# Design review: a minibinder for Perkinsus olseni chitinase

The target is a chitinase from Perkinsus olseni, possibly a single domain of it: MKECFEAIKELKLVSGFRVEAAALGSIADLNFVDLAPSDPDFITDCYAKRAINNATLAGVKKETIVLGISVSAYPRVQGYSTAILDYHADPKGDGVIKLSGGNIYFNSQKRATDKLLLAERFGLHGIYLWGGFFFFQDLLPWDKRSLFYALARRA

The starting binder has 65 residues: MSKRFIYVPFFLNPETGEVKSIFDPNLRAVDLKGGKRSLARYEPDEIPESFEEFLAKARKVFEEQ

A model of the two together, with the target as the first chain:
Amino acid sequence: MKECFEAIKELKLVSGFRVEAAALGSIADLNFVDLAPSDPDFITDCYAKRAINNATLAGVKKETIVLGISVSAYPRVQGYSTAILDYHADPKGDGVIKLSGGNIYFNSQKRATDKLLLAERFGLHGIYLWGGFFFFQDLLPWDKRSLFYALARRA
Amino acid sequence: MSKRFIYVPFFLNPETGEVKSIFDPNLRAVDLKGGKRSLARYEPDEIPESFEEFLAKARKVFEEQ
């Protein structure tokens, strides 16, 4: 009997962070902790540490955590591919685009790699590349500017 | 040595049977209403070098359903 994602999906907000229990199948027994772009500090290590700590305080075992690195930016109408291709941001920079109307914050390769290092240090299962909306994408995996490429080489 | 896995979501387009991902530059042109979603696991240093290689792995994930 096949069960759908939403029948088993547990949506718990632990201090504003989403924790999902996957359906039976290839990702059963993993807990996804999304670093959602809800405010500008979502790219920082402090934000990630709070998300991990809140999940473990709620009883989630660290070795089951998959840390979600967003390809969406803050504000959410922007994303990684837009930052690199349209705004010409440095993939290895600090993840901030300074504009007169307000800054755009995004996970650069540096910020994403920092999160992979946190996952290693905290003994997490791994990391997860995901965004919000269909329009906010990574670059191709073999493109040396992509988030995927940087994470794969570092891992 | 401890290894960390990288998970990437894939989408099956119900109208065309095509597999799409967050890496596809045309993803924004695809309406995934009612589509299937799954995850592919990548090992350290496992980087696909072409669309053919990338899609073959993704299709295998959906074939296991």

The site centers on the target's strand around I127 and L129, which pairs with the binder's first strand. Nearby lie a target helix bearing F148 and A152, and a largely hydrophobic target loop running from F133 to W142. All structures here are modeled, and every binding outcome is a prediction drawn from them, not a measurement.

## The binder's loops and third strand

The P44M/E46V variant is predicted to bind worse than the starting design. Binder P44 originally rests against target A155, while E46 grazes target F148. The variant cannot be placed reliably, so its contacts are unknown; losing proline may loosen the loop.

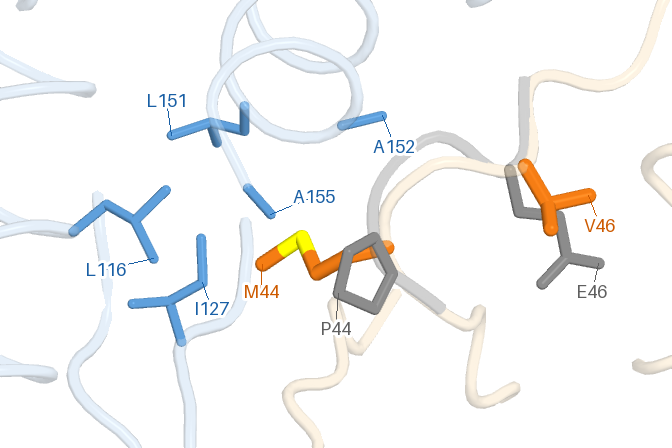
P44M/E46V near target A152 and A155, with old side chains gray, new ones orange and target residues blue. In every panel, a dashed line is a polar contact in that particular model; only those that persist from model to model count as bonds in the text.

Carrying R28K/L39I/Y42F/S50N, the binder is predicted to bind better, and it becomes the parent sequence for the next step. In its third strand, I39 still meets target F32, and F42 meets target F148 without tyrosine's hydroxyl. K28 and N50 remain peripheral. The pose shifts, bringing binder L32 against target F133. A better hydrophobic fit is plausible, but no single substitution can take credit.

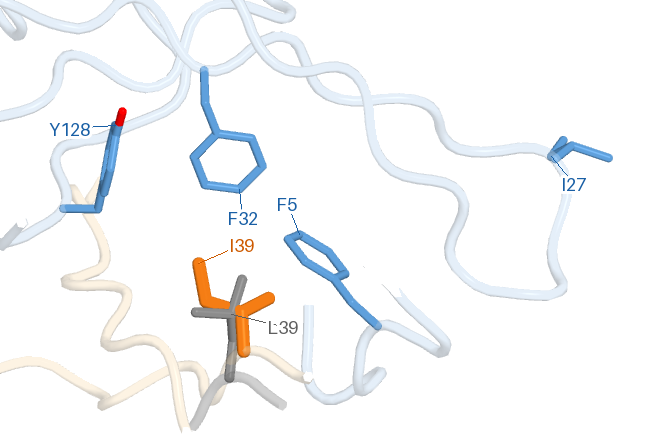
L39I beside target I27, F32 and Y128.

Per the model, M1Q/V61A probably enhances recognition of the target, and both substitutions carry forward. Position 1 gives up its contact with target E120, and position 61, in the second helix, stays off the interface. Binder P9 and I22 gain contact with target W130, suggesting an indirect effect.

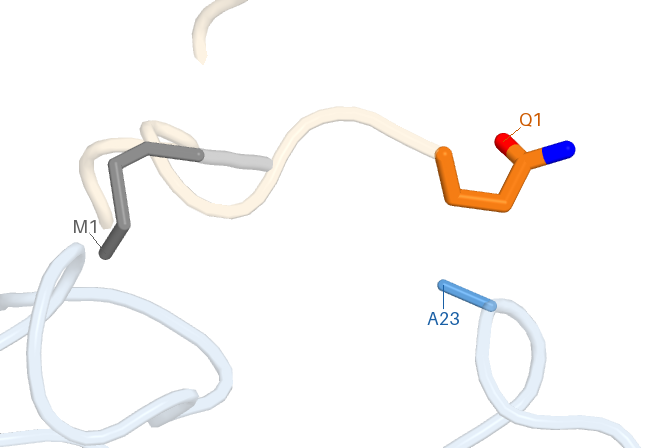
M1Q with target A23, the old binder laid onto the new pose.

## The binder's N-terminus and helices

The R4H/F11A/I47F variant is dropped, with much weaker predicted binding. Binder H4 lacks arginine's salt bridge to target E120, though it hydrogen-bonds to the backbone of target L124. A11 cannot reach target W130 as phenylalanine does, and binder I22 loses that ring too. The larger F47 adds target P141 to its neighbors. Uncovering W130 may be the main cost.

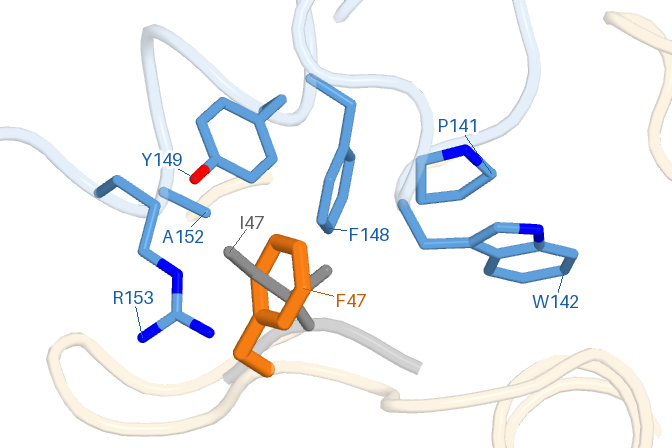
I47F among target P141, W142, F148, Y149, A152 and R153.

With R4A/A29E/L32V, the binder is expected to bind better and becomes the parent sequence. Binder A4 replaces the salt bridge with backbone hydrogen bonds to target E120 and R154, so that charge pair appears dispensable. In the first helix, position 29 moves from target F133 to F134, and V32 meets target W130, whereas leucine only brushes F133. Binder D45 loses its salt bridge to target R153 without canceling the gain.

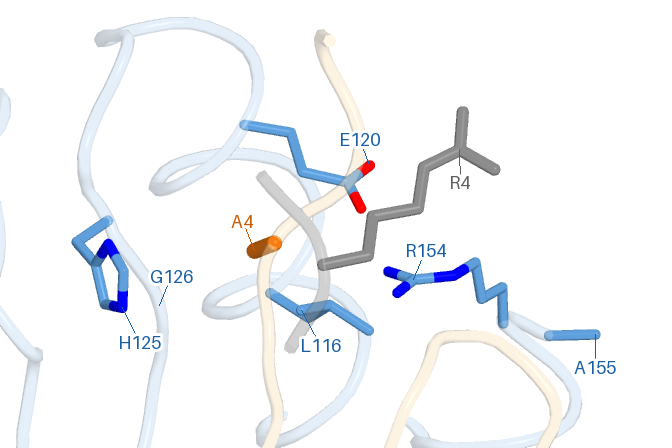
R4A near target L116, E120, G126 and R154.

Per the model, D45G/F51D/F54L probably improves recognition, and all three are kept. Position 45 remains marginal. In the second helix, D51 gives up target L140 but retains W142, while L54 spans target P141 and W142, where phenylalanine reaches only P141. Binder S2 and the K3 backbone now hydrogen-bond to target E120 in place of A4. Either region could supply the benefit.

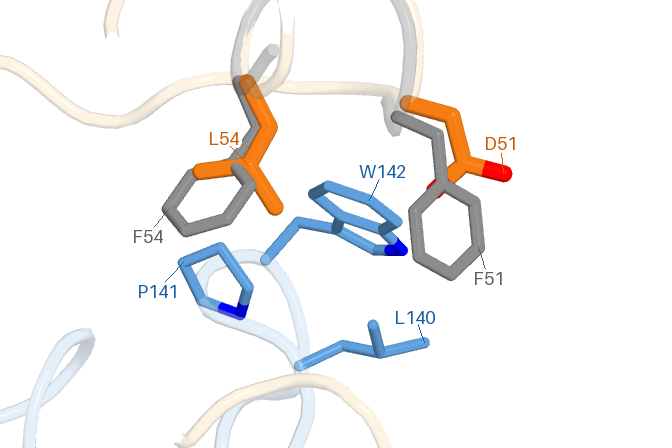
F54L/F51D beside target L140, P141 and W142.

## The target's aromatic loop and F148

The Q1M/E29P/V32L/N50S variant is set aside, as it is predicted to bind worse. Binder V32 nestles among target W130, F133 and F136, but leucine only skims target G132, suggesting that the shorter, branched valine fits better. P29 trades target F134 for F135. Positions 1 and 50 stay peripheral, and binder S2 and K3 lose their bonds to target E120.

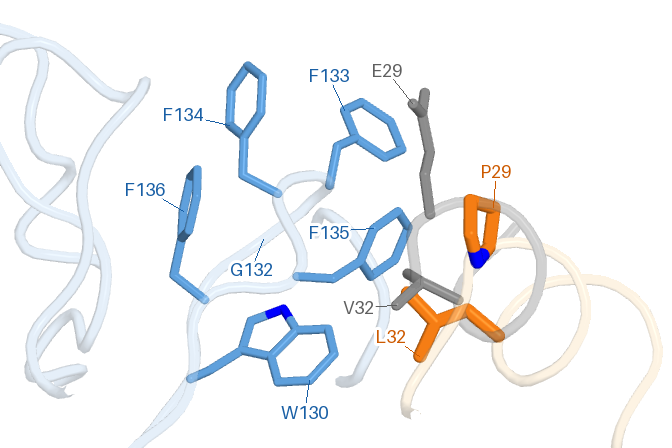
V32L/E29P near target W130, F133, F134, F135 and F136.

Carrying L27M/I39L/R41K/F42H, the binder is predicted to bind far worse than the parent sequence. No dependable pose emerges. In the parent, binder L27 touches target F136, I39 touches target I27 and F32, and F42 touches target F148, while R41 has no stable partner. The starting design accommodates L39, so polar histidine beside F148 is a likelier suspect.

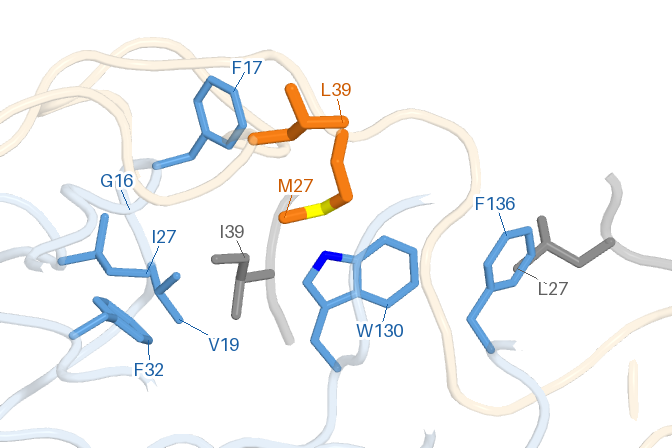
L27M/I39L near target I27, F32 and F136, the variant laid onto the earlier design's pose.

According to the model, F11M/R41H/F42R probably impairs recognition severely. Again the binder's placement is uncertain. The substitutions remove the binder rings facing target W130 and F148, and arginine would bring charge to a hydrophobic contact. The effect of changing the unengaged R41 cannot be separated.

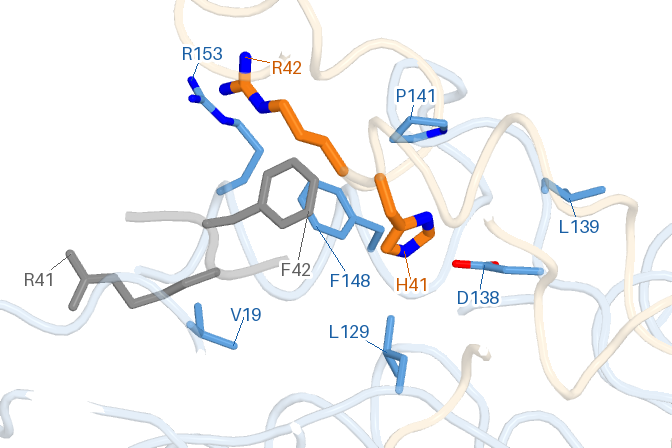
R41H/F42R near target L129, D138 and F148, the variant laid onto the earlier design's pose.

The F5H/L27Y/K28L variant is dropped for weaker predicted binding. Binder H5 preserves backbone pairing with target H125 and I127. Y27, perhaps too bulky, loses leucine's close contact with target F136 and its backbone bond to target Q137. L28 newly meets target F133 and F134, but the bonds to target E120 disappear, as does binder I6's contact with target A152.

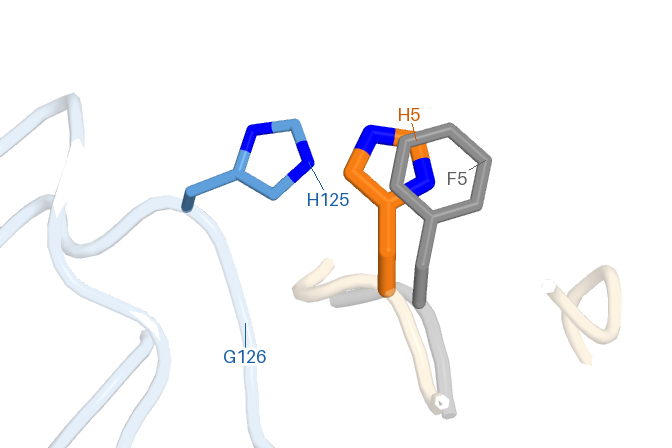
F5H beside target H125 and G126.

## The paired strand and its flanks

Bearing R41N/E46D/L54M, the binder is expected to bind much worse. Binder N41 remains unengaged and D46 marginal, while M54 holds target P141 but loses W142. Elsewhere, binder K3 loses target E120 and E29 loses target F134, though other contacts form. These modest changes do not explain so large a decline.

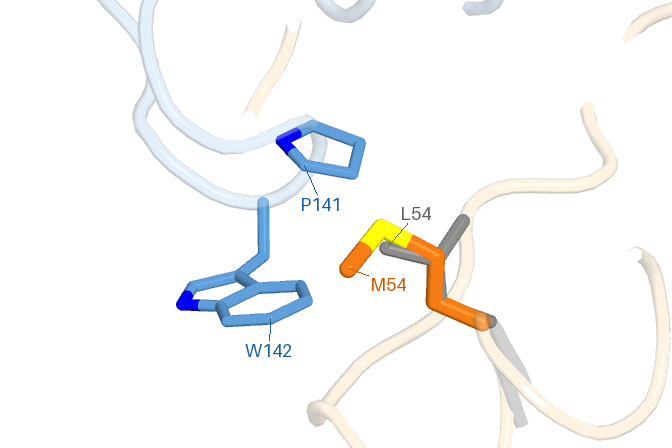
L54M beside target P141 and W142.

Per the model, Y7H/I22Q/E49K/D51F probably damages recognition greatly. The resulting pose is too uncertain to interpret. In the parent, binder Y7 lies among target V19, L30, V66 and Y128 and hydrogen-bonds to H125; binder I22 contacts target V71, L129, W130 and F136. Making these enclosed side chains more polar seems costlier than altering peripheral E49 or restoring the original F51.

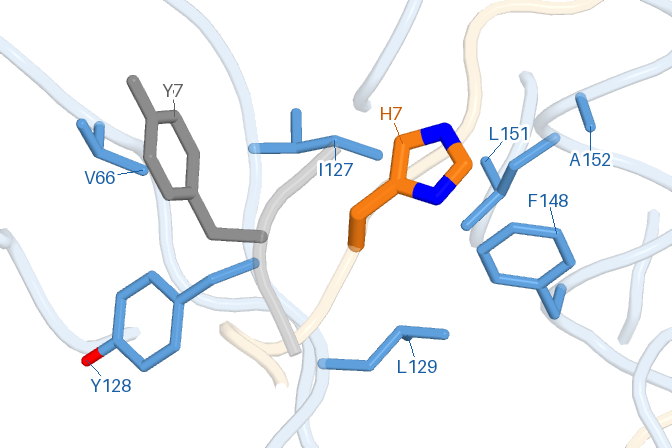
Y7H near target V66, Y128 and L129, the variant laid onto the earlier design's pose.

The E29I/K33F/F42P/D51E variant is discarded, with far weaker predicted binding. It also lacks a reliable pose. Binder E29 and D51 normally touch target F134 and W142, respectively, and K33 has no lasting contact. Proline at 42 removes the ring facing target F148 and, lacking a backbone NH, may disrupt the binder's third strand.

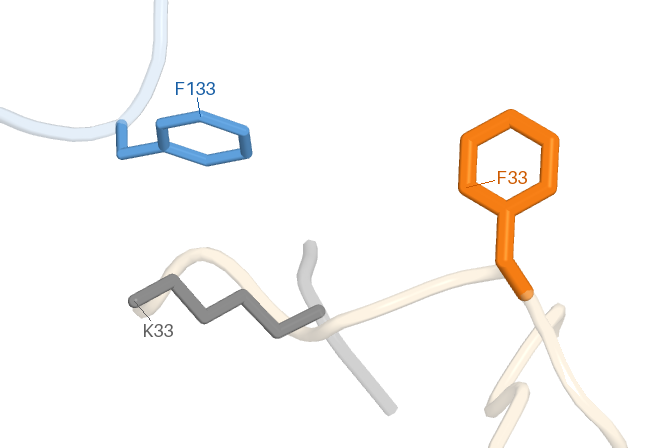
K33F with target F133, the variant laid onto the earlier design's pose.

Carrying F5L/I39D/L54Y, the binder is predicted to bind far worse. The model cannot settle its position. Aspartate would put a charge against target I27 and F32, a plausible cause. The substitutions also alter the binder side chains facing target H125 (position 5) and target P141 and W142 (position 54), so blame remains unassigned.

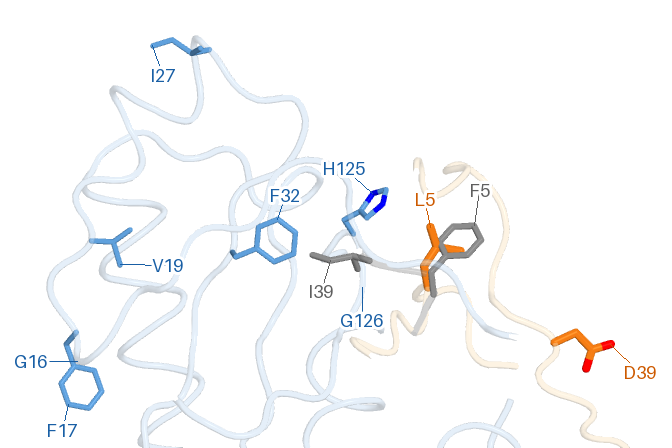
F5L/I39D near target I27, F32, H125 and G126.

Per the model, F5K/L27M/K33L/R37L probably leaves recognition about intact, and the parent sequence stays. Binder K5 retains the strand pairing, consistent with a role resting mainly on backbone. M27 exchanges target F136 and Q137 for W130, L33 stays unengaged, and L37 loses arginine's contact with target F17. Binder K3 also loses its bond to target E120, so that bond seems nonessential.

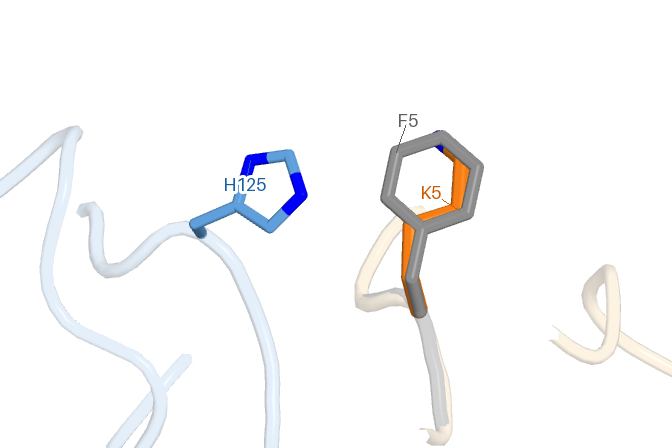
F5K beside target H125.

The I6Y/V32I/E49A variant is predicted to bind worse and is dropped. Binder Y6 gains target L116 and a hydrogen bond to the L151 backbone, but loses target F148. I32 keeps target W130 and F133 but loses F136, while A49 remains peripheral. Both enlarged side chains may fit their hydrophobic pockets less well.

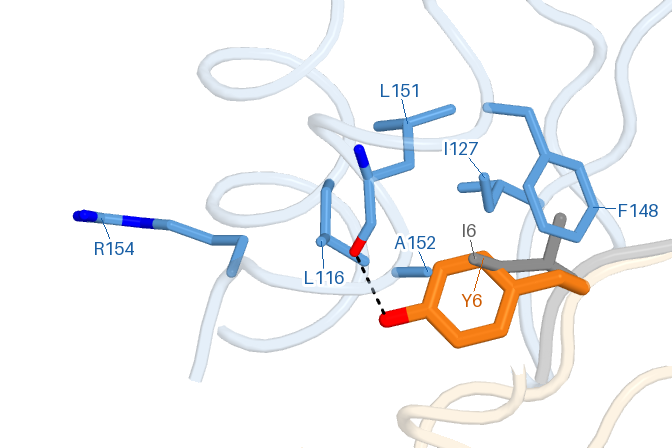
I6Y among target L116, I127, F148, L151 and A152.

## The whole interface

The best design is the one reached with D45G/F51D/F54L, which also carries R28K/L39I/Y42F/S50N, M1Q/V61A and R4A/A29E/L32V. It has a confidently modeled interface and is predicted to bind far better than the start.

Its sequence is: QSKAFIYVPFFLNPETGEVKSIFDPNLKEVDVKGGKRSIARFEPGEIPENDEELLAKARKAFEEQ

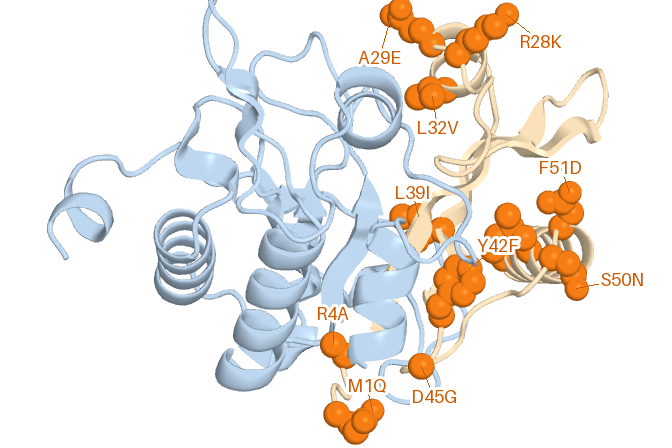
The final complex, with the target pale blue, the binder pale orange and side chains that differ from the start as orange spheres.

Because substitutions always come in groups, preferences at single positions are inferences. The predictions favor a binder strand paired with target H125, I127 and L129, with isoleucine at 6 and tyrosine at 7 anchoring it; position 5 tolerates lysine. They favor hydrophobic cover for target W130 and F136 from binder F11, I22 and a compact V32, with leucine or methionine at 27. Target F148 is best served by an aromatic ring at binder 42, supported by the unchanged V8, F23 and P48. Isoleucine at 39 suits target I27 and F32, and leucine at 54 suits target P141 and W142.

Salt bridges at the rim appear optional. The predictions argue against charge at binder 39, polar residues or proline at 42, polar replacements at 7 and 22, losing the ring at 11, and extra bulk at 6 or 32.